The target is an anti-sigma factor antagonist from Micromonospora. Its binding site is a largely helical surface on which small and hydrophobic side chains lie among arginines and histidines, and the binder is a 93-residue minibinder.

Target sequence: MTDSGDRFSVVMEVLDHAVELRPVGEIDIATVSAFRAALWAAPARPVVRVDLSCVPLLSAAGVRALAAAHLRVRARGGELVLVDPAPVVARVLRVTGLHRVVPVRESGRARELLTCVAA

Starting binder sequence: GKLAEKLIELVFLLIYEDLPPKAKRLVIKFIKNFVKADSKKERKKALKKFRKKFEKFIKEKAKDEDADEDEIEEYEVFLELFSAGIEANFIDN

Modelled complex:
Amino acid sequence: MTDSGDRFSVVMEVLDHAVELRPVGEIDIATVSAFRAALWAAPARPVVRVDLSCVPLLSAAGVRALAAAHLRVRARGGELVLVDPAPVVARVLRVTGLHRVVPVRESGRARELLTCVAA
Amino acid sequence: GKLAEKLIELVFLLIYEDLPPKAKRLVIKFIKNFVKADSKKERKKALKKFRKKFEKFIKEKAKDEDADEDEIEEYEVFLELFSAGIEANFIDN
């Protein structure tokens, strides 16, 4: 069961050494402002992980938001990491070259569709 | 080749429209030099030269008394993405 129709959200978890952000829903021109706001609201940590497993679509605007986040995190000595992109999103990361700018990791832990419910 | 030119054009359409005329001219000049390059080494040189010129453009914009920090960030984002896309699709493959 999911409630991700017209809603877009970002689930955030703050840890001692990392902050983990899990956007849920499409990242496009309509939602990218909310995505940026969540990236900006994240407290400073050495590692910022963005879990893309619940993102079915990543537009060019979303790619630019991630690149901007990378530059901001790097400027303060941190590292931005993208985790578990779905195949279609992984292709967008490859075509745009973002995967060469920001590390892309596979966690080995698959997220089930039921965990993509907005909090 | 023809595929390479289409990919560069697509990157332009997704990102390029937000650039001021001077930055657009730097990209166009780079494309001309990159298309004329006959080797991987010459392609790398063209990209390196472009990066230097675009970094200078960014620095000059940042000195403007009315400089918008968000606008400067957008130029830095463009340089990183465009350079990475060129390397991934047309130099390193």
């Amino acid at each position: 069961m999911t409630d991700s129709g017209d809603r877009f959200s970002v689930v955030m978890e703050v840890l001692d050494h990392a902050v983990e952000l899990r956007p849920v829903g499409e990242i496009d021109i309509a939602t990218v402002s909310a995505f940026r706001a969540a990236l900006w609201a994240a407290p400073a940590r050495p590692v910022v992980r963005v879990d893309l497993s619940c993102v079915p679509l990543l537009s060019a605007a979303g790619v630019r938001a991630l690149a901007a986040a990378h530059l901001r995190v790097r400027a303060r000595g941190g590292e931005l990491v993208l985790v578990d992109p779905a195949p279609v999103v992984a292709r967008v990361l490859r075509v745009t070259g973002l995967h060469r700018v920001v590390p892309v990791r596979e966690s080995g832990r698959a997220r089930e569709l039921l965990t993509c419910v907005a909090a | 080749g023809k595929l390479a030119e289409k990919l560069i054009e697509l990157v332009f359409l997704l990102i390029y429209e937000d650039l001021p005329p001077k930055a657009k001219r730097l990209v166009i000049k780079f494309i001309k030099n990159f298309v004329k390059a006959d080797s991987k080494k010459e392609r790398k040189k063209a990209l390196k030269k472009f990066r230097k010129k675009f970094e200078k453009f960014i620095k000059e914009k940042a000195k403007d008394e009315d400089a918008d920090e968000d606008e400067i960030e957008e130029y830095e984002v463009f340089l990183e993405l465009f350079s990475a896309g060129i390397e991934a699709n047309f130099i390193d493959n």

All structures and outcomes here are computed, and none has been checked by experiment.

The binder starts with its fourth helix laid across target residues Val63 to Arg74 and Val95 to Arg100. Mutations always refer to the binder, and each trial is made on the current lead, initially the starting design.

Trial 1 combines V77E and G85A in helix 4. Val77 rests against the target's Arg64, Ala67 and Ala68, while Gly85 grazes its Thr96 and Gly97. Relative to the current lead, predicted binding deteriorates. The variant has no reliable pose, so its contacts are unknown. A charge against the alanines could be costly, as could an added methyl at position 85.

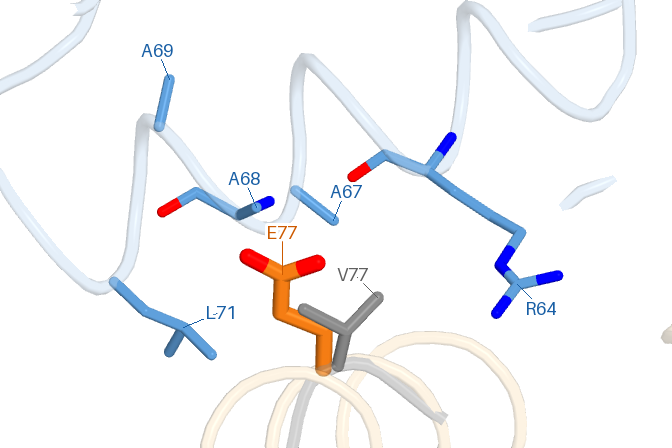
V77E, with the variant overlaid on the earlier pose near target Arg64, Ala67 and Ala68; the old side chain is gray, the new one orange and the target's residues blue. Only one of the repeated predictions is pictured each time, with dashes for its possible hydrogen bonds; the text goes by what most predictions agree on, which may be fewer bonds.

Trial 2 makes E80L alone, replacing a helix 4 glutamate that forms a salt bridge with the target's Arg74. Predicted affinity improves greatly. Leu80 packs against target Leu71 and Val101, although binder Ala88 loses its packing on Arg100. Covering this hydrophobic patch is probably worth more than a salt bridge that competes with water. The variant becomes the current lead.

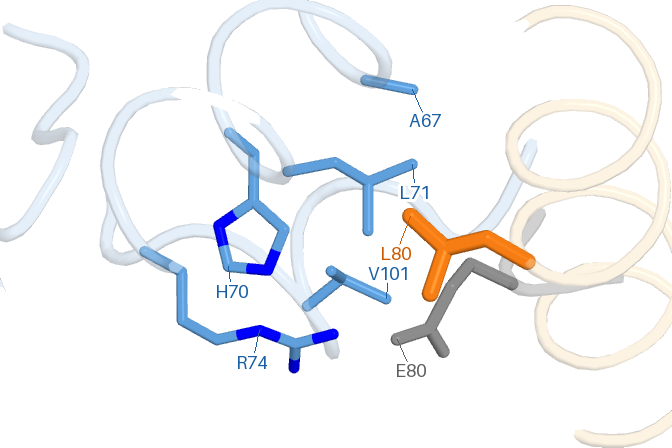
E80L beside target Leu71, Arg74 and Val101.

Trial 3 pairs Y16V with L81M. Tyr16, in a loop, has no lasting target contact, and Leu81, in helix 4, sits against target Val63, Arg64 and Ala67. With these mutations, the binder is expected to grip about as well as before. Val16 reaches Arg64, and Met81 lies against Val63, Ala67, Thr96 and Leu98. Methionine seems long and hydrophobic enough to stand in for leucine. The lead is unchanged.

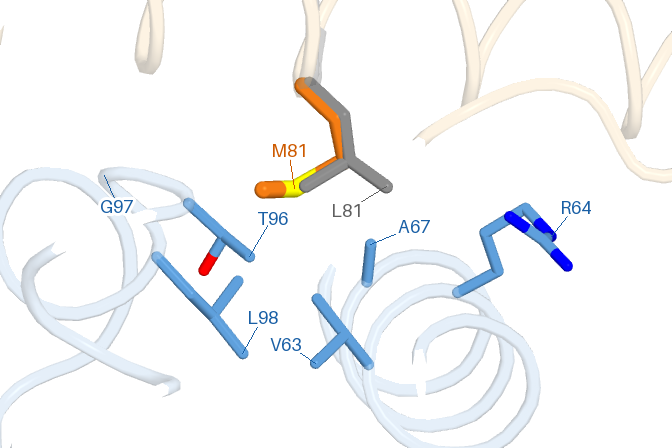
L81M among target Val63, Ala67, Thr96 and Leu98.

Trial 4 tries A84L and D92W. Ala84, in helix 4, lies on the target's Gly97, and the loop residue Asp92 pairs with its Arg100. In the modelled complex, the change is about neutral for affinity. Leu84 extends to target Leu98 and Val101, but binder Leu80 loses Val101, and Trp92 swaps the salt bridge for packing on Arg100. Gains and losses may cancel, and neither mutation is kept.

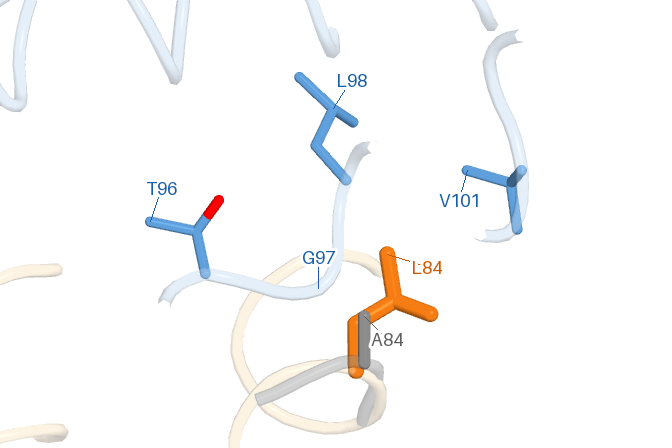
A84L near target Gly97, Leu98 and Val101.

Trial 5 introduces S39K and A88E. Ser39 is a loop residue with no regular target contact, and Ala88, in helix 4, only brushes target Arg94, Gly97 and Arg100. Against the current lead, predicted binding improves. Glu88 forms salt bridges with both arginines and a hydrogen bond to His99, while binder Glu87 and Asp92 gain packing on Arg100. An acid plausibly suits this basic edge, but its effect cannot be separated from that of Lys39, which stays off the target. Both are carried forward.

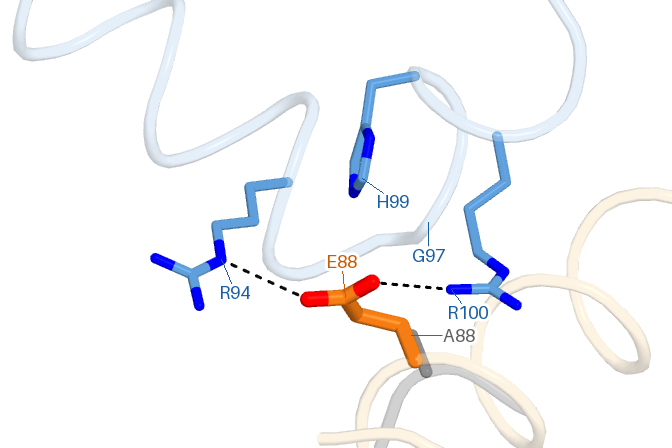
A88E beside target Arg94, His99 and Arg100.

Trial 6 makes E73D and E76M in helix 4. Glu73 packs on the target's Ala68 and forms a salt bridge with its Arg72, whereas Glu76 skims its Leu71. Computed affinity declines. Met76 settles on Leu71, but Asp73 holds no steady contact. Aspartate keeps the charge yet is probably too short to do glutamate's job, and the pair is dropped.

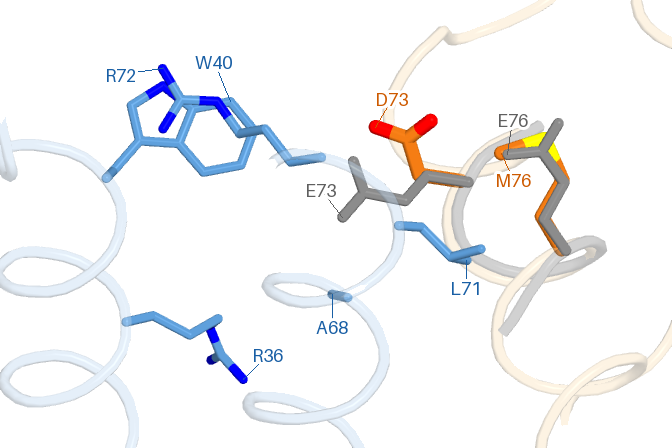
E73D and E76M facing target Ala68, Leu71 and Arg72.

Trial 7 combines L81V and D92Y. Leu81 lies against target Val63, Arg64 and Ala67, and Asp92 both packs and pairs with Arg100. This binder is predicted to hold the target far more weakly. Val81 hardly reaches the surface, Tyr92 keeps only the packing, and binder Glu87 also loses Arg100. Binder Ile15 gains contact with Arg64. Since a design with Trp92 held its ground, the shortened side chain at 81 is the likelier cause. The lead stands.

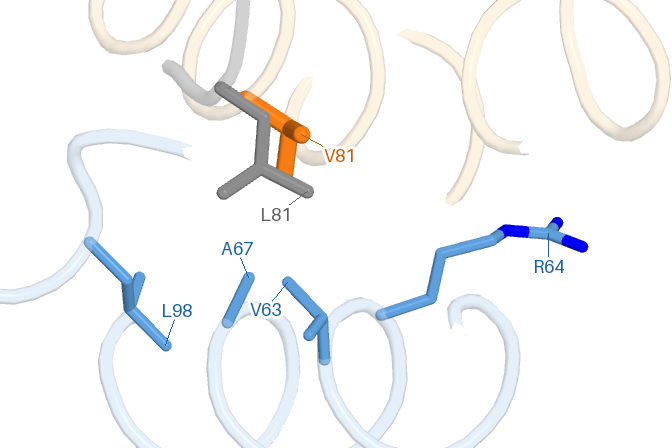
L81V near target Val63, Arg64, Ala67 and Leu98.

Trial 8 tests L14Y and E73W. Leu14, in helix 1, grazes the target's Arg64, and Glu73 engages its Ala68 and Arg72. For the modelled complex, this is a strongly affinity-reducing change. Tyr14 hydrogen-bonds to the backbone of target Thr96, Ile15 meets Arg64, and Trp73 lies on Leu71 and Arg72. As with aspartate, the salt bridge at 73 is gone, which may explain the loss, though the bulkier Tyr14 could contribute. Neither is retained.

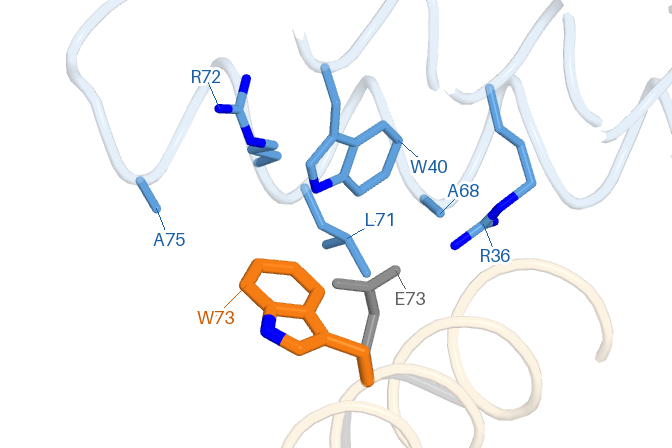
E73W next to target Ala68, Leu71 and Arg72.

Trial 9 joins Y16A to V77E. In the current lead, Tyr16 leans on the target's Arg64, and Val77 covers Arg64, Ala67 and Ala68. Predicted binding deteriorates sharply. Ala16 scarcely touches Arg64, Glu77 keeps only Ala68, and binder Glu73 loses that alanine, while Glu88 gains packing on His99. Both designs with Glu77 have fared worse, suggesting that this spot needs a nonpolar side chain, although each carries a second mutation. The pair is discarded.

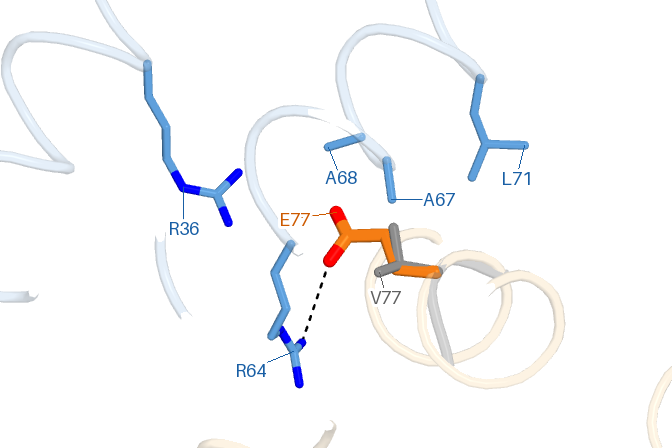
V77E over target Arg64, Ala67 and Ala68.

Trial 10 makes L13A and E76Q. Leu13, in helix 1, lightly touches target Ala60, as Glu76 does Leu71. Computed affinity shows no real departure from the current lead. Ala13 brushes Arg64, and Gln76 still skims Leu71. Both side chains appear peripheral in this design, and the originals stay.

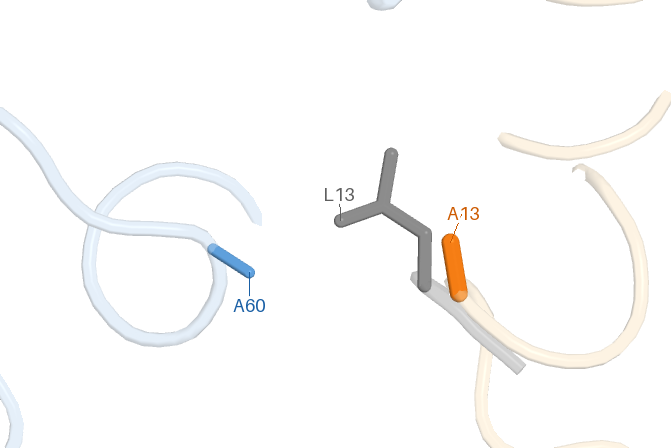
L13A near target Ala60.

Trial 11 brings I15G and E17D into the loop after helix 1, where neither old residue has a persistent target contact. With them, the binder is expected to grip better. Gly15 grazes target Arg64, and Asp17 stays clear. Binder Leu13 gains a backbone hydrogen bond to Arg64 and Ala84 packs on Arg100, while Glu88 loses its Arg94 salt bridge and Asp92 its packing on Arg100. Glycine may let the loop settle more favorably, but the contacts do not clearly explain the gain. Both mutations enter the lead.

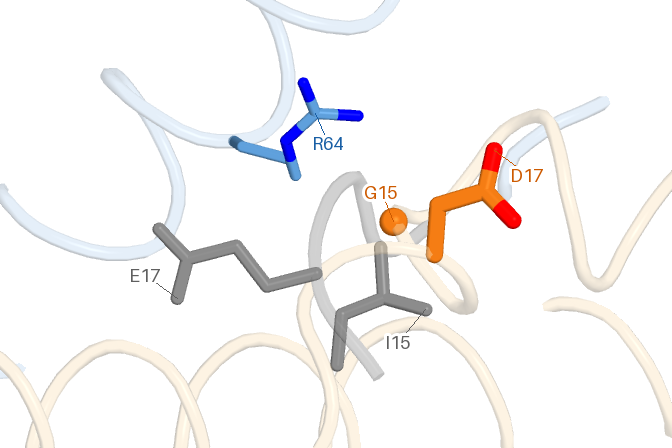
I15G and E17D near target Arg64.

Trial 12 combines L80F and A84L. Leu80 covers target Leu71 and Val101, and Ala84 lies on Gly97 and Arg100. The change is predicted to reduce affinity. Phe80 adds Ala67 and His70, and Leu84 trades Arg100 for Leu98 and Val101. Binder Asp18 and Glu74 gain salt bridges to Arg64, but Leu13 loses its hydrogen bond, Glu73 loses Ala68 and Val77 loses Ala67. Enlarging neighboring side chains together may push the helix out of its seat despite the new contacts. The lead is unchanged.

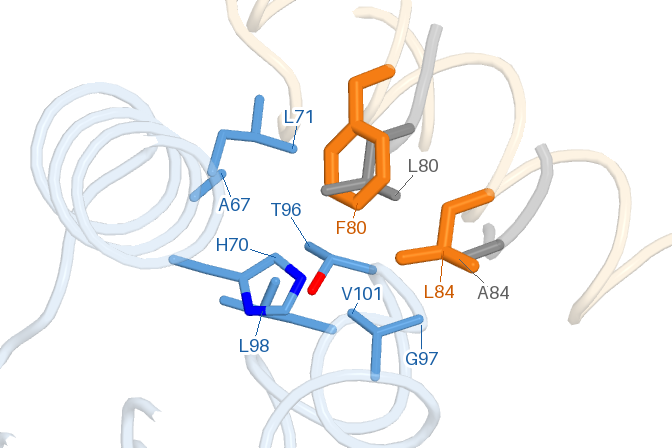
L80F and A84L against target His70, Leu71, Gly97, Leu98 and Val101.

Trial 13 makes A4P near the start of helix 1, where Ala4 does not engage the target. Predicted binding stays about level. Pro4 makes no contact either, and proline is often tolerated in a helix's first turn. It is not adopted.

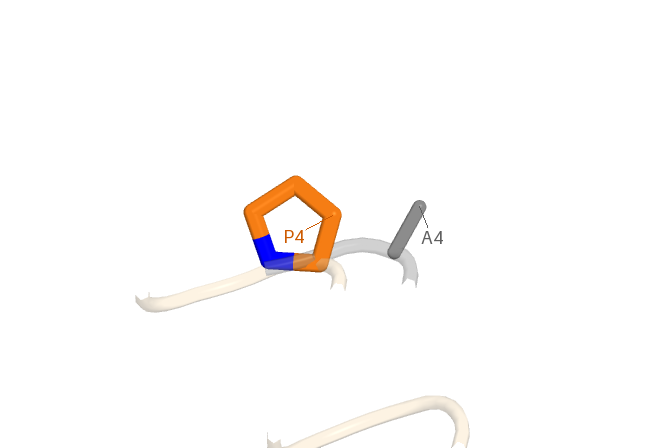
A4P, with no target residue close enough to be drawn.

Trial 14 makes E76A, removing a side chain that just reaches the target's Leu71. Computed affinity is essentially that of the current lead. Ala76 touches Leu71 just as lightly, so the glutamate seems to add little, but it remains in place.

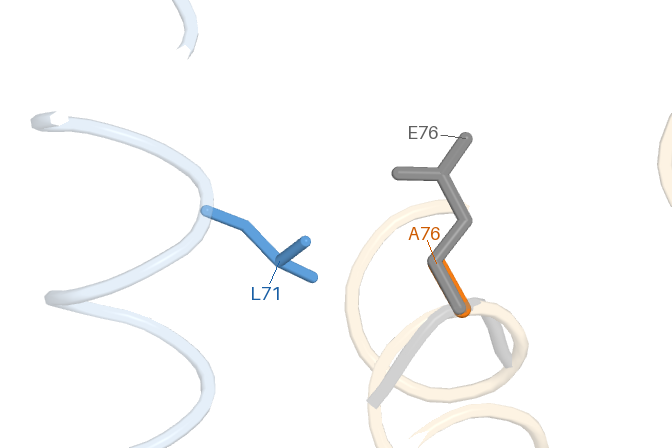
E76A beside target Leu71.

Trial 15 pairs K63E with E88A. Lys63, in helix 3, has no stable target contact, while Glu88 packs on target Arg94 and Arg100, hydrogen-bonds to His99 and pairs with Arg100. The binder is predicted to hold on about equally well. Glu63 makes no contact, and Ala88 keeps only packing on Arg100. Binder Asp92 regains packing on that arginine as Ala84 loses it, and Leu13 meets Thr96. Glu88 thus looks dispensable here, perhaps because nearby acids already serve Arg100, which tempers the reading of trial 5. The lead stands.

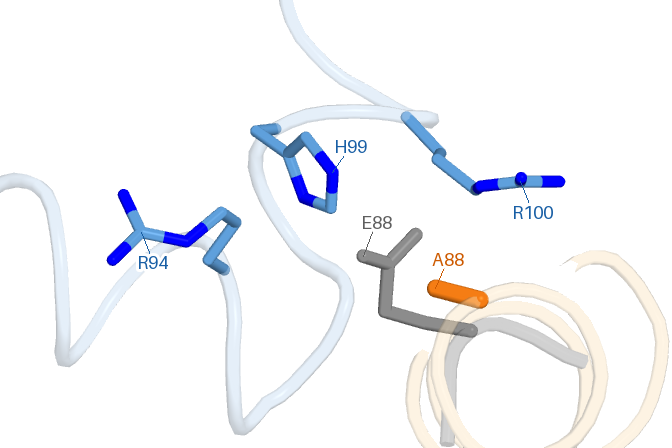
E88A near target Arg94, His99 and Arg100.

Trial 16 tries L14M and L81A. Leu14 brushes target Arg64 and Thr96, and Leu81 nestles among Val63, Arg64, Ala67 and Leu98. In the modelled complex, affinity falls steeply. Met14 packs on Thr96, but Ala81 merely grazes it. Binder Gly85 gains a backbone hydrogen bond with Thr96 and Glu88 regains its Arg94 salt bridge, while Glu73 loses Ala68 and Ala84 loses Arg100. As with valine, a short side chain at 81 probably leaves a hollow that polar contacts cannot offset. Both are dropped.

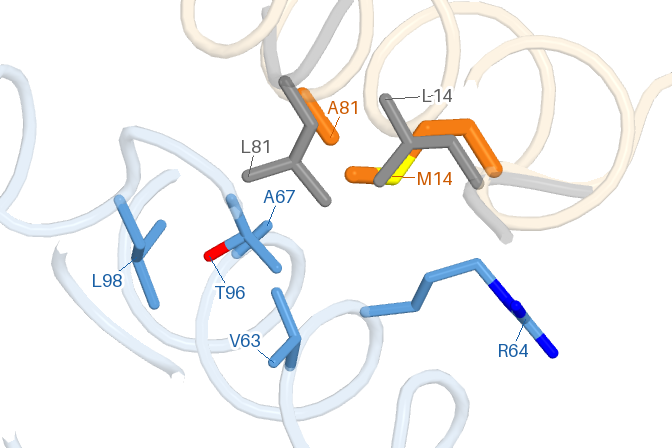
L81A and L14M around target Val63, Arg64, Ala67, Thr96 and Leu98.

Trial 17 combines L10Y and L80Q. Leu10, in helix 1, grazes target Val95, and Leu80 rests on Leu71 and Val101. Relative to the current lead, predicted binding worsens. Tyr10 hydrogen-bonds to the Thr96 backbone, and Gln80 keeps Val101 but loses Leu71. A polar side chain again seems a poor match for this patch, although Tyr10 may share the blame. Neither is kept.

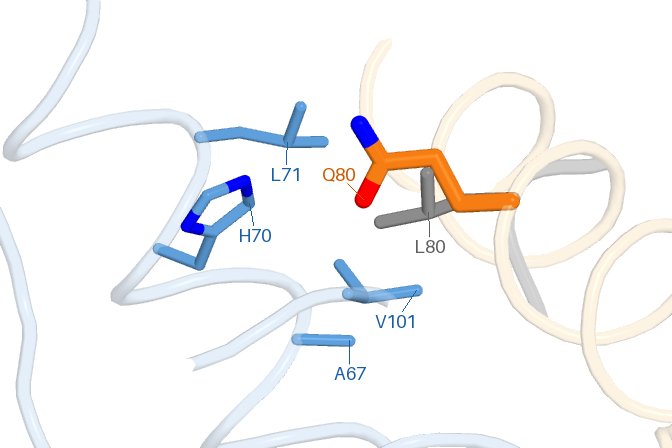
L80Q near target Leu71 and Val101.

The best design overall comes from trial 11 and carries I15G, E17D, S39K, E80L and A88E. It has a confidently modelled interface and is predicted to bind far better than the start.

Final binder sequence: GKLAEKLIELVFLLGYDDLPPKAKRLVIKFIKNFVKADKKKERKKALKKFRKKFEKFIKEKAKDEDADEDEIEEYEVFLLLFSAGIEENFIDN

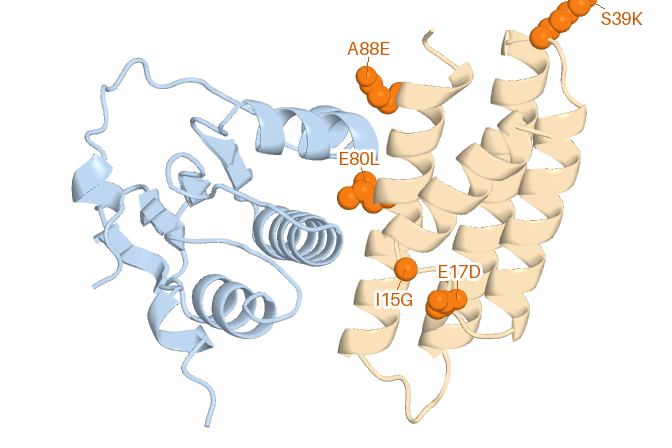
The final complex, with the target pale blue, the binder pale orange and the side chains that differ from the start as orange spheres.

For this target, the predictions favor a helix with a hydrophobic center and acidic ends. Leucine at binder position 80, covering target Leu71 and Val101, is the only gain traced to a single mutation. Position 81 appears to need leucine or methionine to fill the space by target Val63, Ala67 and Leu98, and position 77 suits valine over Ala67 and Ala68. At one end, binder Glu73 has the charge and reach for target Arg72. At the other, binder Glu87, Glu88 and Asp92 surround target Arg100, though the last two each seem replaceable, and Asn89 hydrogen-bonds to the Val95 backbone. Binder Gly15 and Asp17 are favored as a pair, and position 76 accepts glutamine or alanine. The predictions argue against shortening 81, putting polar side chains at 80 or an acid at 77, replacing Glu73 with aspartate or tryptophan, and enlarging 80 and 84 together.